Tuning a nanobody against a DUF5615 family protein

A tyrosine sits on one helix of this target, with a histidine next door and a lysine a turn away. The target is a DUF5615 family PIN-like protein from an Ignavibacteria bacterium, and the binder is a 121-residue nanobody. Every structure and binding outcome here comes from computation, not measurement.

Target sequence: MSLLFDNNLSVKLVQLLSDCFPGSVHVIDIGMQNSNDLDIWKYAKDKDLTIVSKDKDFYHLSSALGSPPKLIWMIVGNCKIMDTVDIIRTNQEEIIDFILGGKDMLVLERSQI

Starting nanobody: QVQLQESGGGLVQAGGSLRLSCAASGRTFGILEMGWYRQAPGKERELVATIDSDGTPKYADSVRGRFTIARDNAKNTVYLQMNSLNPEDTAVYYCNAVRLDDYTNEADNYWGQGTQVTVSS

Numbering runs sequentially along each chain, with no antibody scheme. The nanobody's CDR1, CDR2 and framework face the helix carrying the target's K56, Y59 and H60, while CDR3 pairs with the strand at the target's M105 and V107. Each mutant is built on the best nanobody so far, called the template, and compared with it.

Q: Would L100K in CDR3 leave the nanobody binding any differently?

A: Yes, more strongly in the prediction, so it becomes the template. The leucine rests against the target's V107, whereas the lysine just reaches the target's E109. A positive charge may suit that acidic neighbor, though no salt bridge forms. The binder's N105 also settles against the target's L106 and L108.

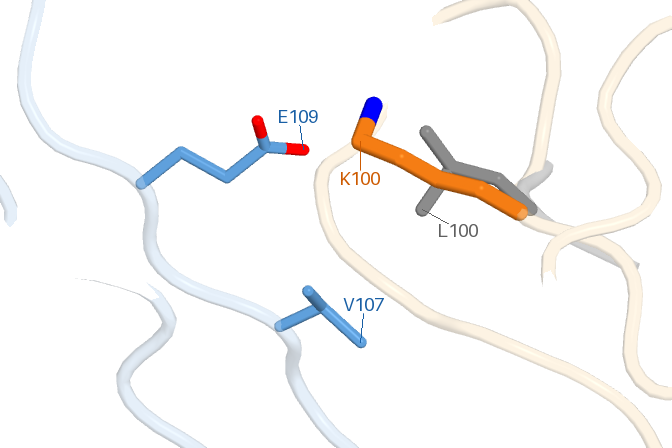
L100K beside the target's V107 and E109, with the old side chain gray, the new one orange and target residues blue. The close-ups each come from a single predicted structure, whose polar contacts are dashed; the text counts only contacts that most of the models share.

Q: Is E33S+E106S expected to keep, gain or lose binding?

A: It is likely to lose binding. In CDR1, E33 forms a salt bridge with the target's K56 and a hydrogen bond with its H60; serine keeps only the neighboring Y59. In CDR3, S106 still touches the target's K103 but loses F98. Both serines may simply be too short.

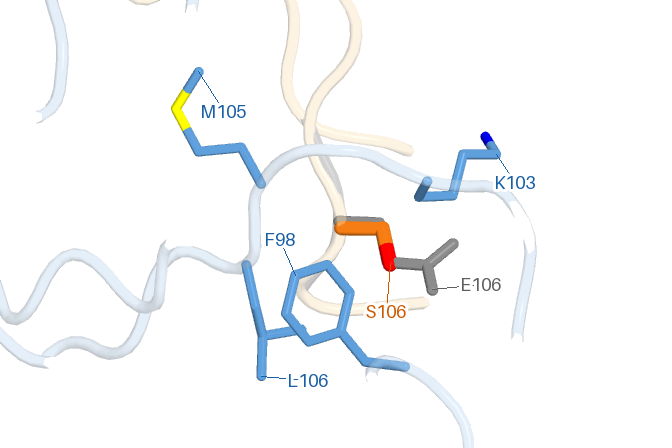
E106S with the target's F98, K103, M105 and L106.

Q: Would K100R+N105D tighten or loosen the grip?

A: Loosen it greatly, by prediction, and the model cannot place the nanobody reliably. In the template, N105 hydrogen-bonds to the target's E94. Aspartate would put two acids together there, a plausible cause, although the arginine may contribute.

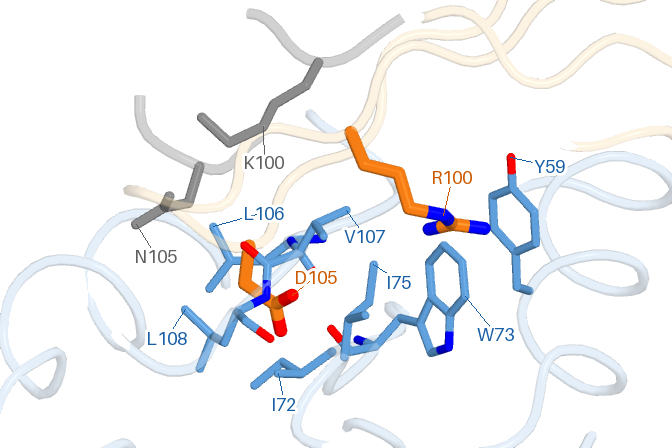
N105D and K100R laid onto the template's pose, near the target's L106, V107 and L108.

Q: Which binds more strongly, T104V or the template?

A: The template is predicted to be far stronger, and the mutant has no trustworthy pose. T104 in CDR3 only grazes the target's E94, so contacts do not explain this. Its hydroxyl might help shape or solvate the loop.

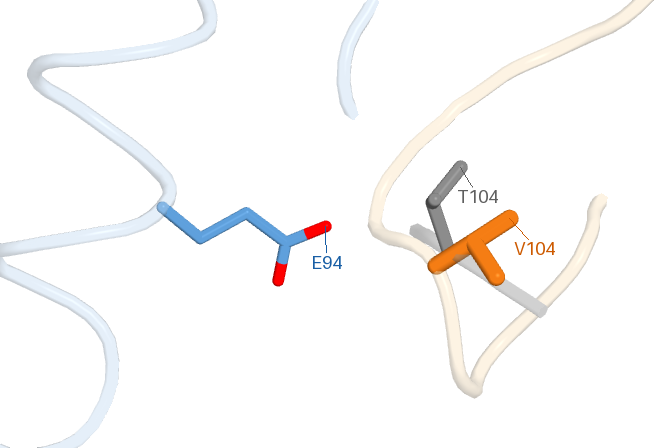
T104V laid onto the template's pose, beside the target's E94.

Q: Is binding enhanced by E33R+V98P?

A: No, predicted binding is greatly diminished, and the placement is uncertain. Arginine would face the target's K56 with the same charge. Proline replaces a CDR3 valine lying against the target's Y59 and could distort the backbone. Either might be responsible.

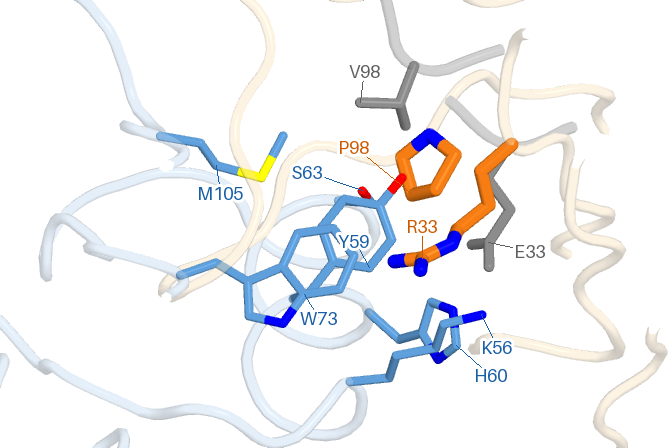
E33R and V98P laid onto the template's pose, near the target's K56, Y59 and H60.

Q: Would K58T+D108E make any difference to binding?

A: Yes, the modelled binding is stronger, and both mutations join the template. In CDR2, T58 gives up the lysine's salt bridge to the target's D57 but stays against H60. In CDR3, E108 keeps the aspartate's salt bridge to the target's K103. The contacts offer no clear reason for the gain, but the D57 bridge seems dispensable.

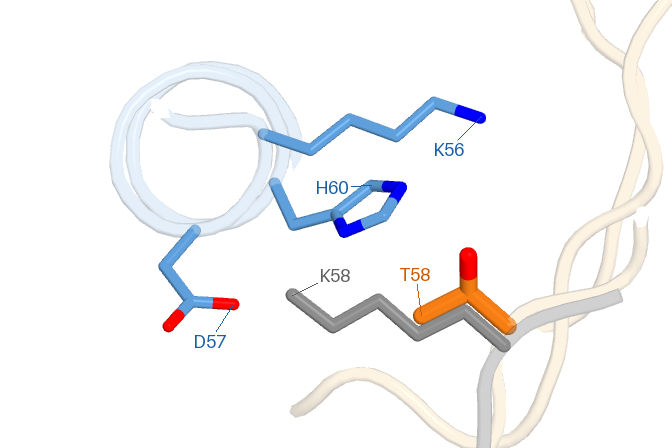
K58T with the target's K56, D57 and H60.

Q: Should we expect N105K+N109S to keep, gain or lose binding?

A: It probably loses binding. K105 forms a salt bridge with the target's E94 and keeps the backbone pairing with V107, but drops asparagine's hydrogen bonds to E94 and its packing against L106 and L108. Further along CDR3, S109 loses the hydrogen bond to the target's S63. The new charge pair apparently cannot make up for these losses.

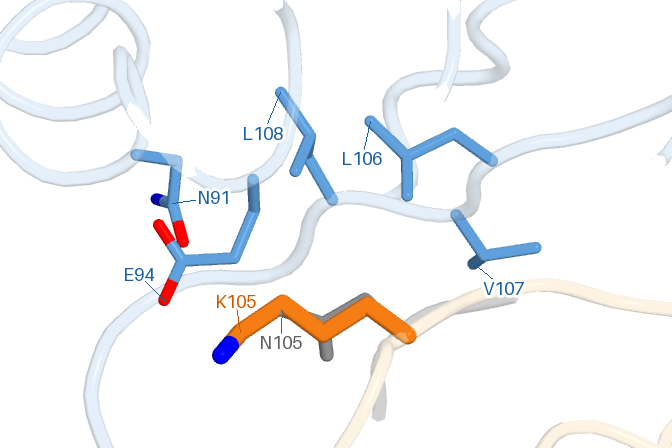
N105K with the target's N91, E94, L106, V107 and L108.

Q: Would T50S in CDR2 tighten or loosen the grip?

A: Neither, the prediction suggests, so the template keeps T50. Both residues hydrogen-bond to the target's H60 and both carry a hydroxyl, so threonine's extra methyl seems to matter little here.

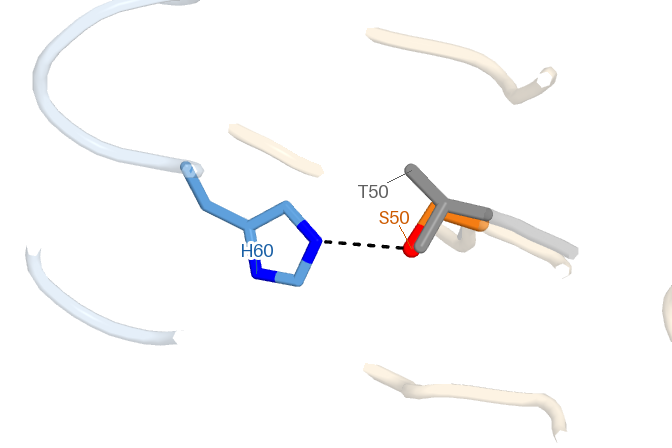
T50S beside the target's H60.

Q: How does L32M+E33R rank against the template?

A: The template is expected to bind far more strongly. R33 keeps contact with the target's Y59, but the salt bridge to K56 becomes a close encounter of positive charges, and the bond to H60 goes. M32 in CDR1 loses leucine's light touch on the target's V107. Repulsion is the likelier culprit, though it is not tested alone.

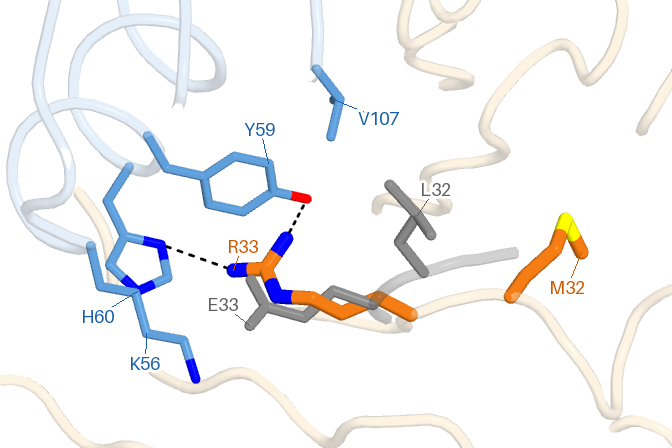
E33R and L32M with the target's K56, Y59, H60 and V107.

Q: Does D52N+N105I enhance binding?

A: No, the computed binding is diminished. Neutralizing D52 in CDR2 reduces a salt bridge with the target's K56 to a faint contact. I105 lies against the target's N91, E94 and L106, but its side chain cannot hydrogen-bond to E94. Either polar loss could matter.

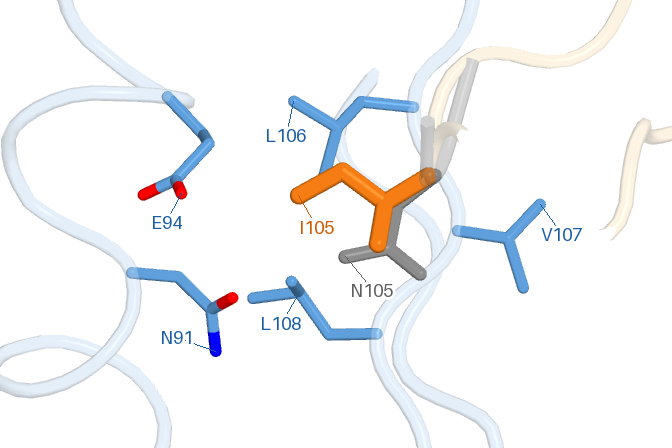
N105I with the target's N91, E94, L106, V107 and L108.

Q: Would L32H+V98Y change how the nanobody binds?

A: Yes, it is predicted to bind much more weakly. H32 makes no lasting contact. Y98 reaches beyond the target's Y59 to W73 and V107, but the binder's N105 loses its backbone bond to the target's E94 and its packing against L106 and L108. The larger ring may be pushing CDR3 out of place.

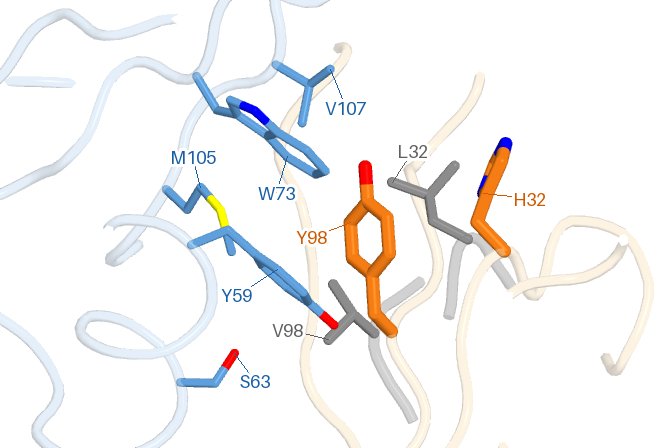
V98Y and L32H near the target's Y59, W73 and V107.

Q: On the current template, is T104V expected to keep, gain or lose binding?

A: It is likely to lose binding, though less severely than before. The slight contact with the target's E94 disappears, which explains little. Valine has nearly threonine's shape, so this repeat again points to a role for the hydroxyl.

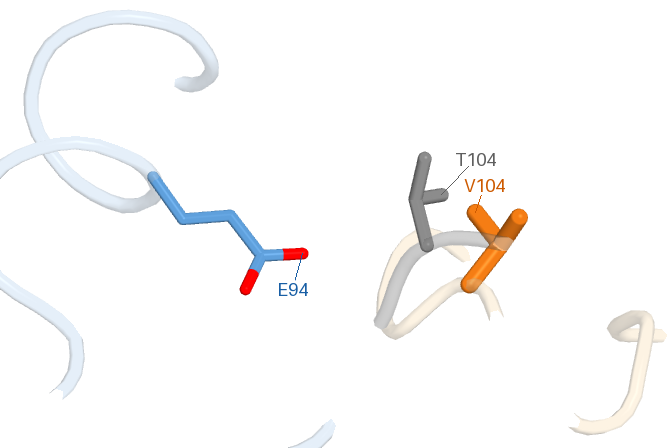
T104V beside the target's E94.

Q: Would E33M+E106Y tighten or loosen the grip?

A: Tighten it, according to the model, and both mutations enter the template. M33 trades glutamate's polar bonds for packing against the target's K56, Y59 and W73, while the binder's D52 still pairs with K56. Y106 keeps the target's F98 and K103, adds E94 and L106, and hydrogen-bonds to the F98 backbone. Both seem to cover greasy surface better than glutamate does, so the credit cannot be divided.

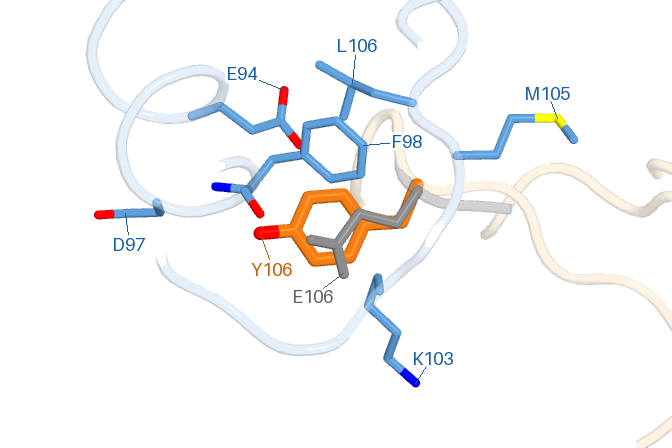
E106Y with the target's E94, D97, F98, K103, M105 and L106.

Q: Which is the stronger binder, K100L+Y106E or the template?

A: The template appears stronger in the prediction. Both positions revert to their starting residues. L100 returns to packing against the target's V107, while E106 loses the tyrosine's contacts with the target's E94 and L106 and its bond to F98. M33 evidently cannot sustain the template's standing without this pair.

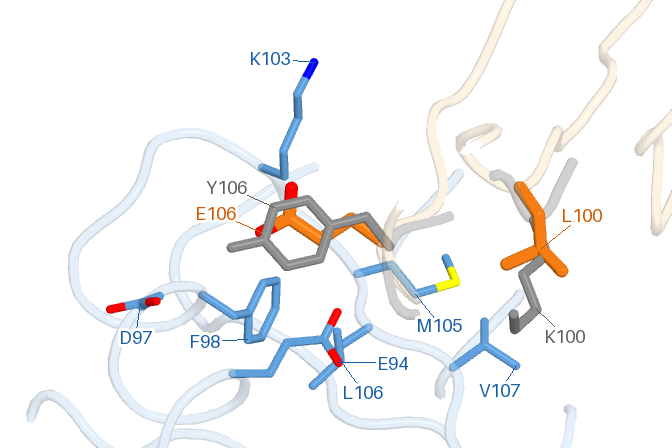
Y106E and K100L near the target's F98, K103, L106 and V107.

Q: Is binding enhanced by T58N+N105F?

A: No, it is predicted to fall sharply. N58 replaces packing on the target's H60 with a hydrogen bond. F105 keeps the backbone pairing with the target's V107 but loses the hydrogen bonds to E94 and to N91, which asparagine also reaches in this template. The binder's M33 slips off the target's W73, suggesting a wider shift.

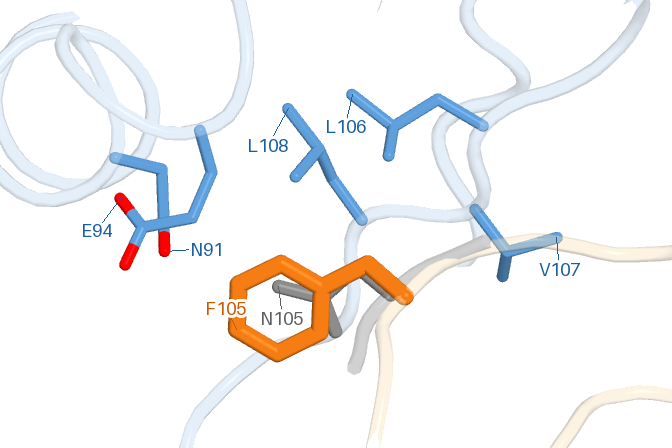
N105F, from T58N+N105F, with the target's N91, E94, L106, V107 and L108.

Q: Would V98I+N105F leave binding any different from the template's?

A: Yes, much weaker in the model. I98 adds the target's M105 to valine's contact with Y59. F105 packs widely but again lacks the bonds to the target's N91 and E94, and the binder's M33 again leaves the target's W73. The shared phenylalanine is the natural suspect.

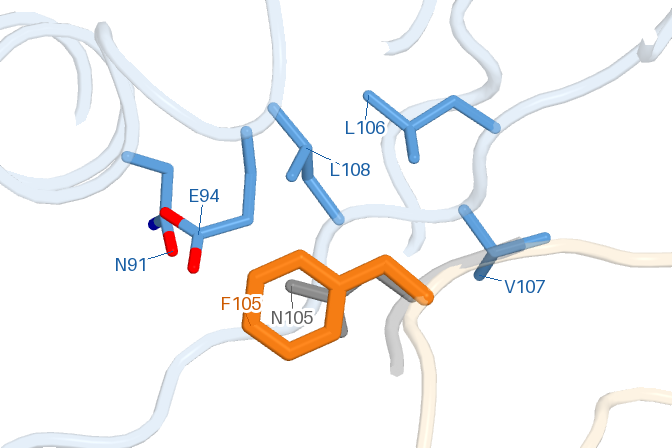
N105F, from V98I+N105F, with the target's N91, E94, L106, V107 and L108.

Q: Is T50V+Y106H expected to keep, gain or lose binding?

A: It is likely to lose a great deal. V50 touches the target's Y59 but lets go of H60, having no hydroxyl to offer, unlike the tolerated serine. The smaller ring of H106 keeps the target's K103 and L106 but loses E94 and F98. Both ends of the interface give something up.

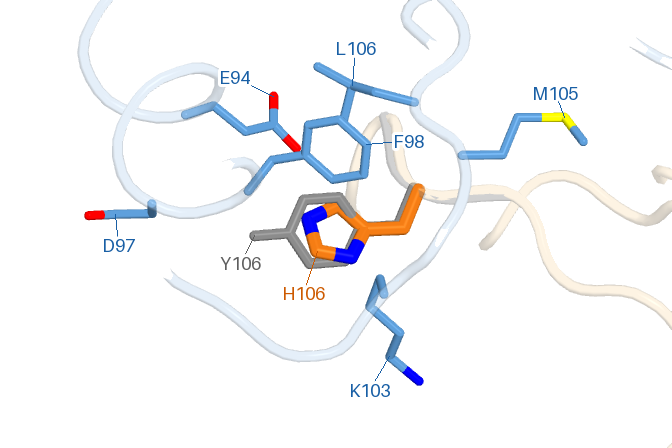
Y106H with the target's E94, D97, F98, K103, M105 and L106.

The best design overall is E33M+K58T+L100K+E106Y+D108E. It is predicted to bind far better than the starting nanobody, with a confidently modelled interface.

Final nanobody: QVQLQESGGGLVQAGGSLRLSCAASGRTFGILMMGWYRQAPGKERELVATIDSDGTPTYADSVRGRFTIARDNAKNTVYLQMNSLNPEDTAVYYCNAVRKDDYTNYAENYWGQGTQVTVSS

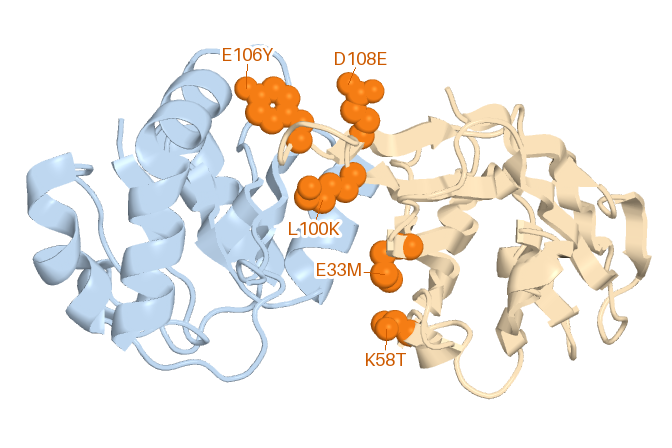
The final complex, with the target pale blue, the nanobody pale orange and the side chains that differ from the start as orange spheres.

So what does this target want? Most mutations come in pairs, so the lessons are provisional. At the helix, the predictions favor methionine at binder position 33, against the target's Y59 and W73, with an acid at 52 for the target's K56. They also favor a small hydroxyl side chain at 50 for the target's H60, threonine at 58 and a compact valine at 98.

At the strand, they favor CDR3 backbone pairing with the target's M105 and V107, and asparagine at binder position 105 to bond with the target's N91 and E94. The preferred loop also has lysine at 100, threonine at 104, tyrosine at 106 against the target's F98, glutamate at 108 for the target's K103, and asparagine at 109 for the target's S63.

The predictions argue against a positive charge at binder position 33, removing the hydroxyl at 50 or 104, proline or a bulky ring at 98, and charged or greasy replacements for N105.